# A helical minibinder against a PRORP domain-containing protein

The target was the pentacotripeptide-repeat region of a PRORP domain-containing protein from Selaginella moellendorffii. Its binding site spanned helices and loops, forming a hydrophobic patch bordered by charged side chains and exposed backbone.

Target sequence: MINAYGKAGHIEKTRKIFDYLQEKKLVSWNSMLSVYSHHGLLDEARIVFEEMPERDTISWNSMLAAYIQSGNLREALSLLERMPRKNLVSYNLILSALAAQGEVDDSHFLFKSMITDYLVTPGKQQYGCIISLFARGGYDRSCKELIDTMPFFPDTHDWTCLASANRIYKSNSLGMGHHNTRKTNAN

Starting minibinder: MTEEEKIKKLIKEQEEDIKQLKKAYKEKIKYLKEQGEDEEAAKQVFENYLVFLRVFLLMLEEKLERL

Folding the sequences together gives this model.
């Protein structure tokens, strides 16, 4: 019911239905949170999240998604640190956003966090995110090593990333050589 | 602190993290053997994490070389 009315900007009706519920179950709370998150209504999502008597991993992941969609990656990282329990969805949400922004240092920190939480084993999506991240930075040797050593078969996306990494590395090296080589007599 | 010095510090921290992971793995395997438990799942988890730590170490080394 709540999710059906949240589509196409019927948020006011959805909120009224939610308010009329005699007993708000966790599913009801998560549905309202998801509606606000999907529509980019971060402040409303935050209010629902703070009002919830109980939260599960779906609740926390919905807030992560809300922060990411609103462009608040720093707040999403802070929320991730506060989460009592994380899963692959939690890490994938953050890693995908970090990869899209080319944030190598924050990605490195996040992977260290995953390792300290032995309940989360990196999957194919996490490897794909880091392959993409290394490619954007032009780290072609690291990108190749990751593809060669990961416990998953490489796909077309992975090889495309490696080709991109090689192109970016060559572009950066060529740019350095054209403008100011250290060994020219122009020094 | 220079960018070069920051990267070298991160490399050293990463090398120590790898060393600690290997130590924790050896202790886990010793425990599983003492209990008569299967070791394969622990090996796969360890190898998965080791891949990530090693490739980030390589990335830091690439970054340093390209300064």
């Amino acid at each position: 019911m709540i999710n059906a009315y949240g589509k196409a900007g019927h948020i006011e009706k959805t909120r009224k239905i939610f308010d009329y519920l005699q007993e708000k179950k966790l599913v009801s709370w998560n549905s309202m949170l998801s509606v606000y998150s999907h529509h980019g209504l971060l402040d409303e999502a935050r209010i629902v999240f703070e009002e919830m008597p109980e939260r599960d991993t779906i609740s926390w992941n919905s807030m992560l998604a809300a922060y990411i969609q609103s462009g608040n990656l720093r707040e999403a990282l802070s929320l991730l640190e506060r989460m009592p329990r994380k899963n692959l969805v939690s890490y994938n949400l953050i890693l995908s956003a970090l990869a899209a922004q080319g944030e190598v240092d924050d990605s490195h920190f996040l992977f260290k966090s995953m390792i300290t939480d032995y309940l989360v084993t990196p999957g194919k999506q996490q490897y794909g995110c880091i392959i993409s991240l290394f490619a954007r930075g032009g780290y072609d040797r690291s990108c190749k090593e990751l593809i060669d050593t990961m416990p998953f078969f490489p796909d077309t996306h992975d090889w495309t990333c490696l080709a991109s990494a090689n192109r970016i590395y060559k572009s950066n090296s060529l740019g350095m050589g054209h403008h100011n080589t250290r060994k020219t007599n122009a020094n | 602190m220079t960018e070069e010095e920051k990267i070298k510090k991160l490399i050293k921290e990463q090398e120590e993290d790898i060393k600690q992971l290997k130590k924790a793995y050896k202790e886990k395997i010793k425990y599983l053997k003492e209990q008569g438990e299967d070791e394969e799942a622990a090996k796969q988890v360890f190898e998965n994490y080791l891949v990530f730590l090693r490739v980030f170490l390589l990335m830091l080394e690439e970054k340093l070389e390209r300064l």

The 67-residue binder laid helix 2 across the patch, while helix 1 reached its edge. Below, all mutations belong to the binder, and residues numbered above 100 belong to the target. Structures and outcomes alike were computed rather than measured, with each change judged from the predicted interface.

## Helix 2 and the hydrophobic patch

V51I+F56Y+R66F was predicted to weaken binding relative to the starting design. Binder Phe56 had nestled among target His108, Phe111, Ile130 and Phe134, but tyrosine kept only the first two, perhaps because its hydroxyl suited the nonpolar pocket poorly. Near the end of the helix, Phe66 rested on Tyr139 and gave up arginine's salt bridge to Asp140 and hydrogen bond to the Gly138 backbone. Ile51 kept valine's partners.

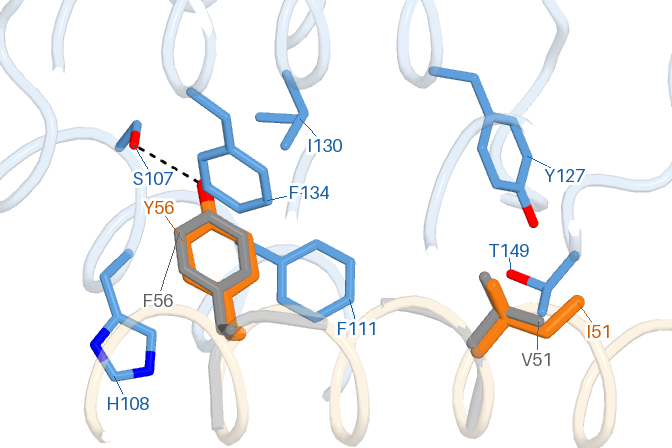
F56Y and V51I near target Phe111, Phe134 and Thr149, with old side chains in gray, new ones in orange and target residues in blue. Each close-up shows one of several predicted models, with close polar atoms joined by dashes; only those that persist from model to model count as bonds in the text.

Weaker binding was also predicted for N48D+F56H+E62Q. Like tyrosine, His56 lost Ile130 and Phe134. Asp48 still bonded to target Tyr127 but no longer to the Pro122 backbone, consistent with the loss of asparagine's amide donor. Gln62 replaced a close approach of like charges with a hydrogen bond to Asp140, although it surrendered glutamate's bonds to Ser142.

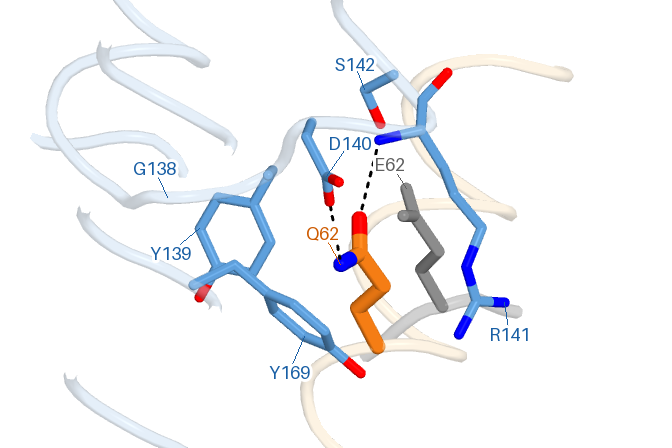
E62Q beside target Tyr139, Asp140, Arg141 and Ser142.

The mutant V51F+L53F+E62I was predicted to weaken binding greatly. No reliable pose emerged, so its contacts were unknown. Binder Val51 had lain against Tyr127 and Thr149, and Leu53 against Ile115, where two new rings may have been too bulky. Isoleucine also lacked the hydrogen-bonding carboxylate of Glu62.

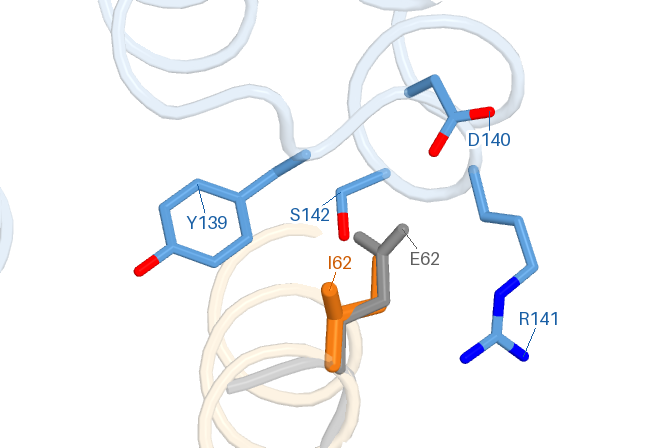
E62I laid onto the earlier design's pose, with target Tyr139, Asp140, Arg141 and Ser142.

## The charged edges and neighboring core

Q14H+L58A+E65D brought a large predicted weakening. Binder Leu58 had covered target Arg141, Ser142 and Glu145, whereas alanine only grazed the last two. On helix 1, His14 touched His108 without glutamine's hydrogen bond, and the nearby bridge from Asp17 to Lys112 disappeared. Asp65 still paired with Arg141, making the lost packing and helix 1 bonds the more visible explanations.

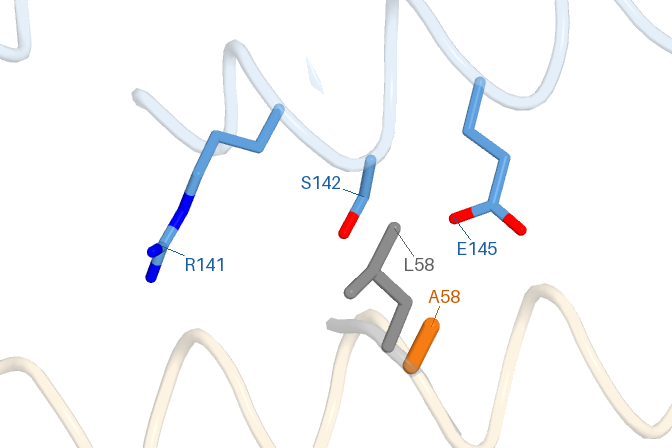
L58A opposite target Arg141, Ser142 and Glu145.

With D17Y+F52V+E62I, predicted binding was essentially unchanged, and the starting sequence remained the working design. Tyr17 leaned on target Lys112 in place of a salt bridge. Val52 retained Phe111, Tyr127 and Ile130 while losing Pro122 and Gln126, and Ile62 lay against Tyr139 and Arg141 without hydrogen bonds. New packing elsewhere, including binder Leu21 on Ile115, may have compensated. The result also suggested that E62I alone did not explain the earlier loss of a reliable pose.

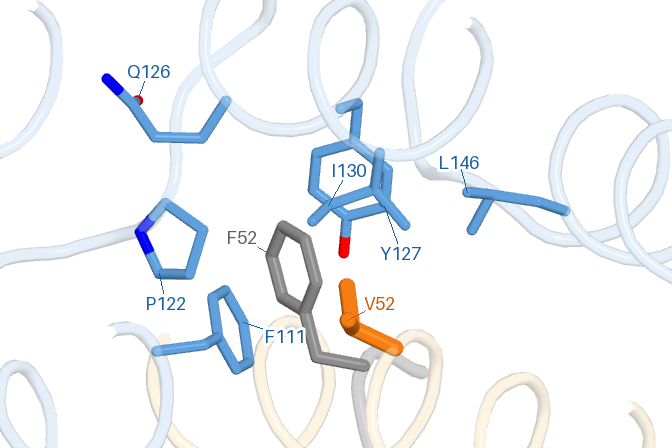
F52V among target Phe111, Pro122, Tyr127 and Ile130.

## The target's Pro122 loop and Phe111 pocket

N48G+Y49R+V51I was predicted to weaken binding. Binder Asn48 had hydrogen-bonded to Tyr127 and the Pro122 backbone; glycine made no lasting contact and is also a poor helix former. Arg49 shifted toward Tyr118 and bonded to the Ile115 backbone, abandoning tyrosine's hold on Val120 and Pro122. Ile51 touched only Thr149. Together, the mutations appeared to loosen the grip on the loop.

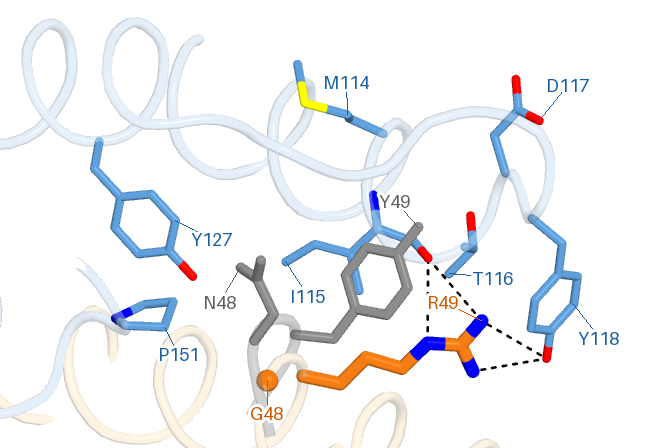
Y49R and N48G near target Ile115, Tyr118 and Tyr127.

For N48Y+F52H+F56M, the prediction was much weaker binding. The binder could not be placed with confidence, leaving no new contacts to interpret. The mutant had exchanged a compact amide at the loop for a bulky ring, and the two central phenylalanines for a polar ring and a flexible chain. Any of these could have contributed.

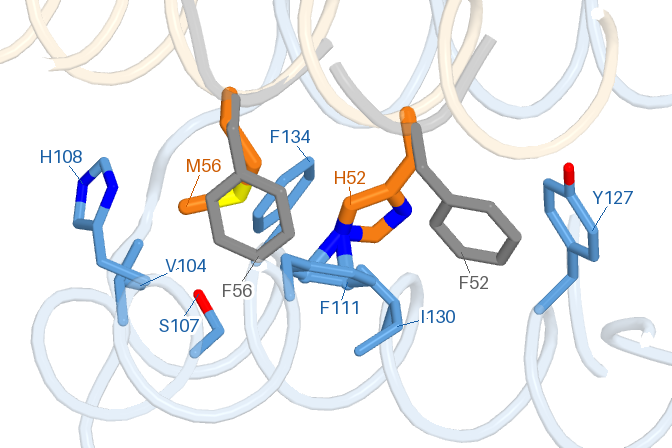
F56M and F52H with target His108, Phe111, Ile130 and Phe134.

Y49R+F56G+M59Q was likewise expected to weaken binding sharply. Gly56 scarcely reached target His108 and Phe111, presumably leaving the phenylalanine's pocket unfilled. Arg49 again turned to Tyr118 at the expense of Val120 and Pro122. Gln59 preserved methionine's contacts with Val104, Phe134 and Tyr139 and added a hydrogen bond to His108, but it placed an amide in largely nonpolar surroundings.

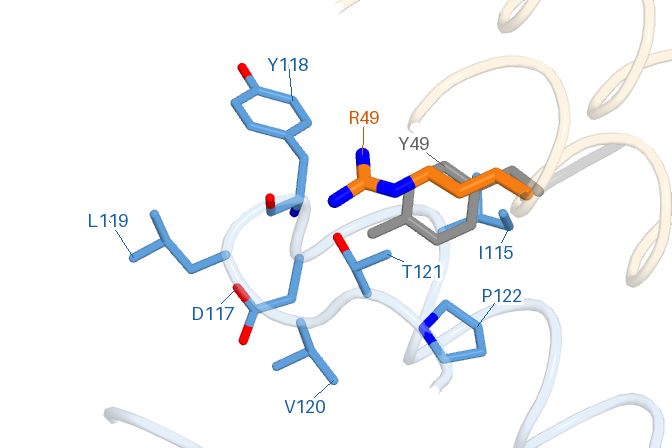
Y49R alongside target Ile115, Tyr118, Val120 and Pro122.

Combining F56R+M59L+E65Q severely weakened predicted binding. The modelled placement was too uncertain for contacts to explain why. Arginine at binder position 56 would have brought a charge into a hydrophobic pocket, a plausible cost. However, Leu59 also changed the shape facing Val104 and Phe134, and neutral Gln65 could not form a salt bridge with Arg141.

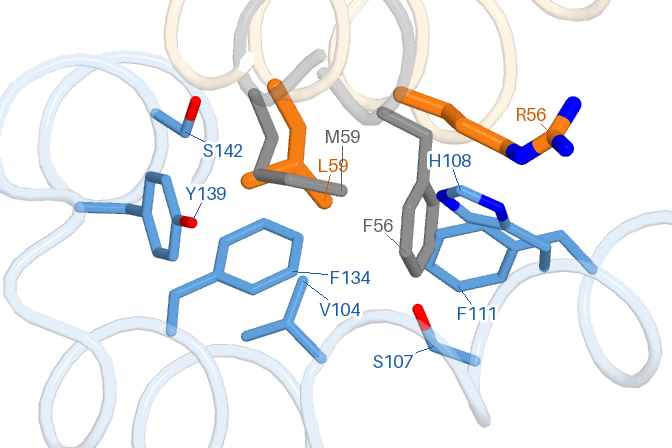
M59L and F56R with target Val104, His108, Phe111 and Phe134.

V51L+F52M+F56M was predicted to weaken binding substantially, although all three side chains stayed hydrophobic. Leu51 kept valine's partners. Met52 reached target Met114 but left Gln126, Tyr127 and Ile130, while Met56 reached Ser107 but left Ile130 and Phe134. Binder Asn48 also lost its hydrogen bonds. The patch therefore seemed to need a particular shape as well as nonpolar character.

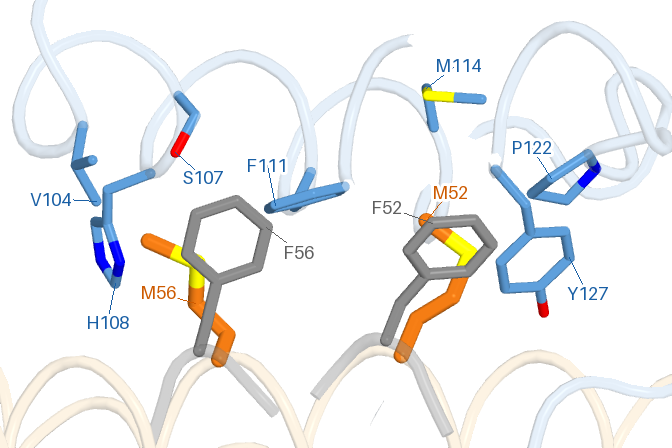
F56M and F52M near target Ser107, Phe111, Met114 and Pro122.

## The helix 1 flank

L10K+A24R+Q44A was predicted to strengthen binding, and it became the working design. None of the three original residues had made steady contact with the target. Lys10 now formed a salt bridge with Asp105, and Arg24 both lay against and hydrogen-bonded to Tyr118, while Ala44 on helix 2 stayed out of contact. The long, charged side chains probably helped by extending the interface while leaving the core intact.

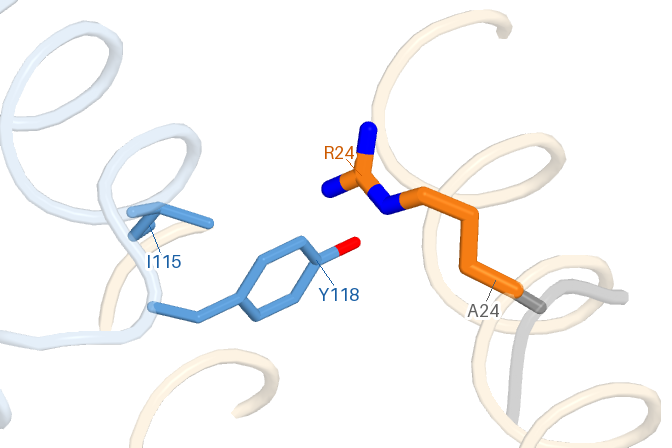
A24R beside target Ile115 and Tyr118.

## Helix 2 from the loop to the charged rim

Against this new working design, V45A+N48G+Y49N weakened predicted binding. Ala45, like valine, merely brushed target Thr121. Gly48 lost the hydrogen bonds to Pro122 and Tyr127, and the short Asn49 kept Ile115 but no longer reached Val120, Thr121 or Pro122. Release of the loop was again the likely cost.

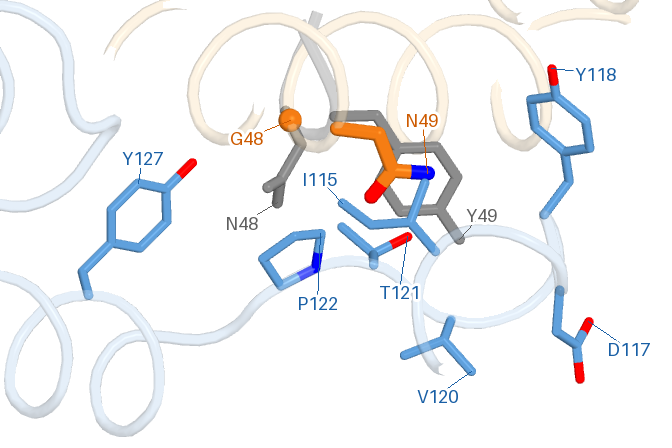
Y49N and N48G facing target Ile115, Val120, Pro122 and Tyr127.

R24A+L58F+E65A left predicted binding about where it was and was not carried forward. Ala24 gave up target Tyr118, and Ala65 gave up the salt bridge to Arg141. Phe58 kept Ser142 and Glu145 and added packing against Arg141. Either the two lost interactions contributed little, or the larger ring made up for them.

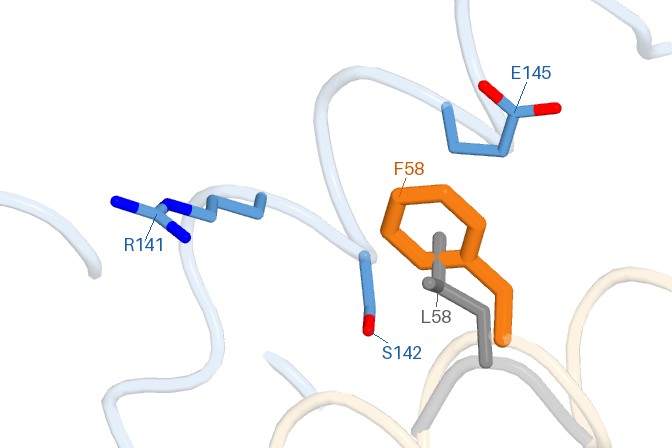
L58F against target Arg141, Ser142 and Glu145.

Binding was predicted to weaken with F56Y+R66K+L67I. Tyr56 hydrogen-bonded to the target's His108 backbone and retained Phe134, but lost Phe111 and Ile130. Lys66 kept the bond to Gly138 and touched Tyr139, yet lacked arginine's contacts with Asp140 and Tyr169, so conserving the charge had not conserved the salt bridge. Terminal residue 67 had no steady partner either way.

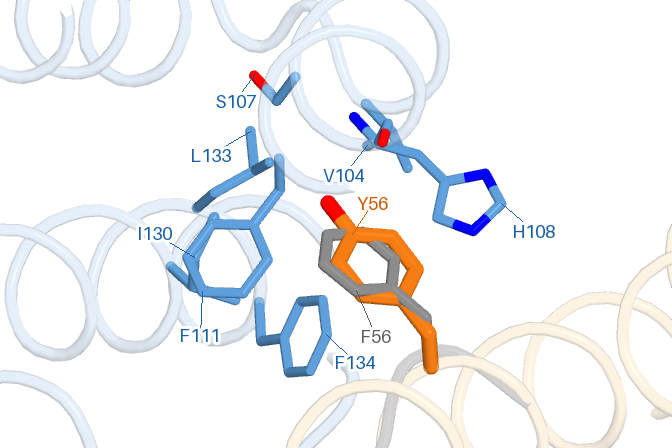
F56Y among target His108, Phe111, Ile130 and Phe134.

N48D+Y49F+E65D produced a large drop in predicted binding strength despite its modest chemical changes. Asp48 left target Thr121, Pro122 and Tyr127 and touched Pro151 instead. Without a hydroxyl, Phe49 lost the bond to the Val120 backbone and retained only Ile115. Asp65 maintained the bridge to Arg141, which pointed to the two missing hydrogen-bond donors at the loop as the likelier cause.

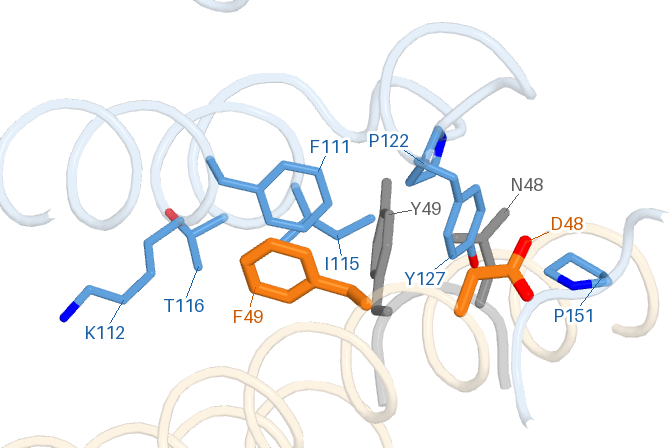
Y49F and N48D near target Ile115, Pro122, Tyr127 and Pro151.

The mutant F46Y+V51I+F52I was predicted to strengthen binding and replaced the working design. Ile52 kept target Phe111, Pro122 and Tyr127 and exchanged Gln126 for Ile130, suggesting that a compact, branched side chain fitted well there. Ile51 held Thr149 but lost Tyr127, and position 46 remained out of contact. Binder Arg24 also lost Tyr118. These contacts only partly explained the gain, and no single mutation could be credited.

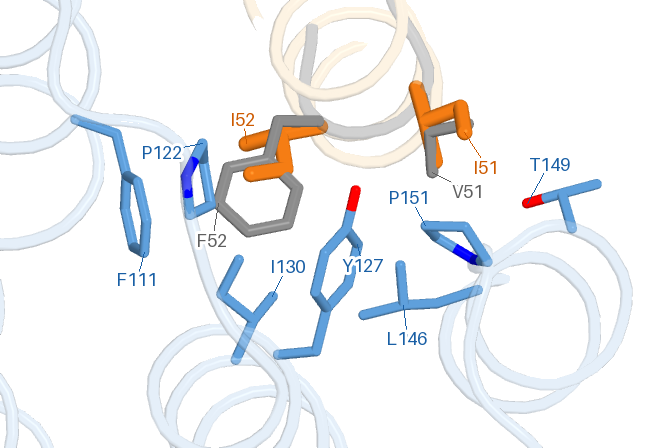
F52I and V51I with target Phe111, Pro122, Ile130 and Thr149.

## The whole interface

The best design overall combined L10K+A24R+Q44A with F46Y+V51I+F52I. It had a confidently modelled interface and was predicted to bind more strongly than the starting design.

Final sequence: MTEEEKIKKKIKEQEEDIKQLKKRYKEKIKYLKEQGEDEEAAKAVYENYLIILRVFLLMLEEKLERL

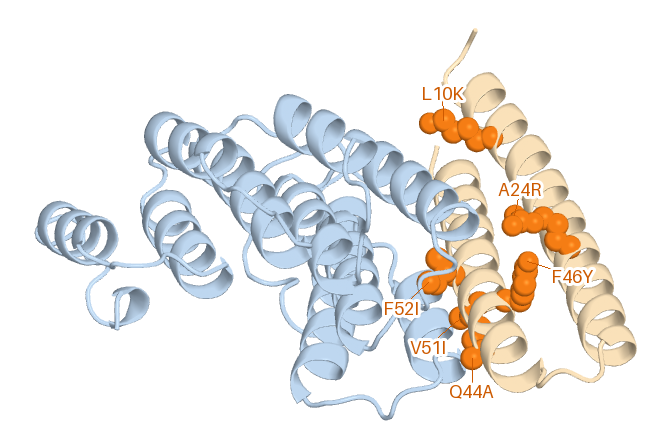
The final complex, with the target in pale blue, the binder in pale orange and side chains that differ from the start as orange spheres.

Because mutations always came in groups, the preferences at individual positions remained inferences. The predictions most consistently favored binder Phe56 in the pocket lined by target His108, Phe111, Ile130 and Phe134, together with Asn48 and Tyr49 as hydrogen-bond donors at the Pro122 loop. Every mutant that altered one of these three had weaker predicted binding. Position 52 accepted the beta-branched valine and isoleucine, and hydrophobic residues at 51, 53, 55 and 59 completed the core.

At the edges, the favored design paired binder Lys10 with Asp105, Gln14 with His108 and Arg66 with Asp140. Position 58 appeared to need a sizeable nonpolar side chain, either leucine or phenylalanine. The polar contacts of Asp17, Arg24, Glu62 and Glu65 seemed more negotiable, since each was removed in a mutant with little predicted change.

The predictions argued against polar, tiny or flexible replacements for Phe56, glycine or aspartate at 48, and phenylalanines at 51 and 53 together. They favored a closely fitted hydrophobic face on helix 2, hydrogen-bonded to the target's loop and bordered by complementary charges.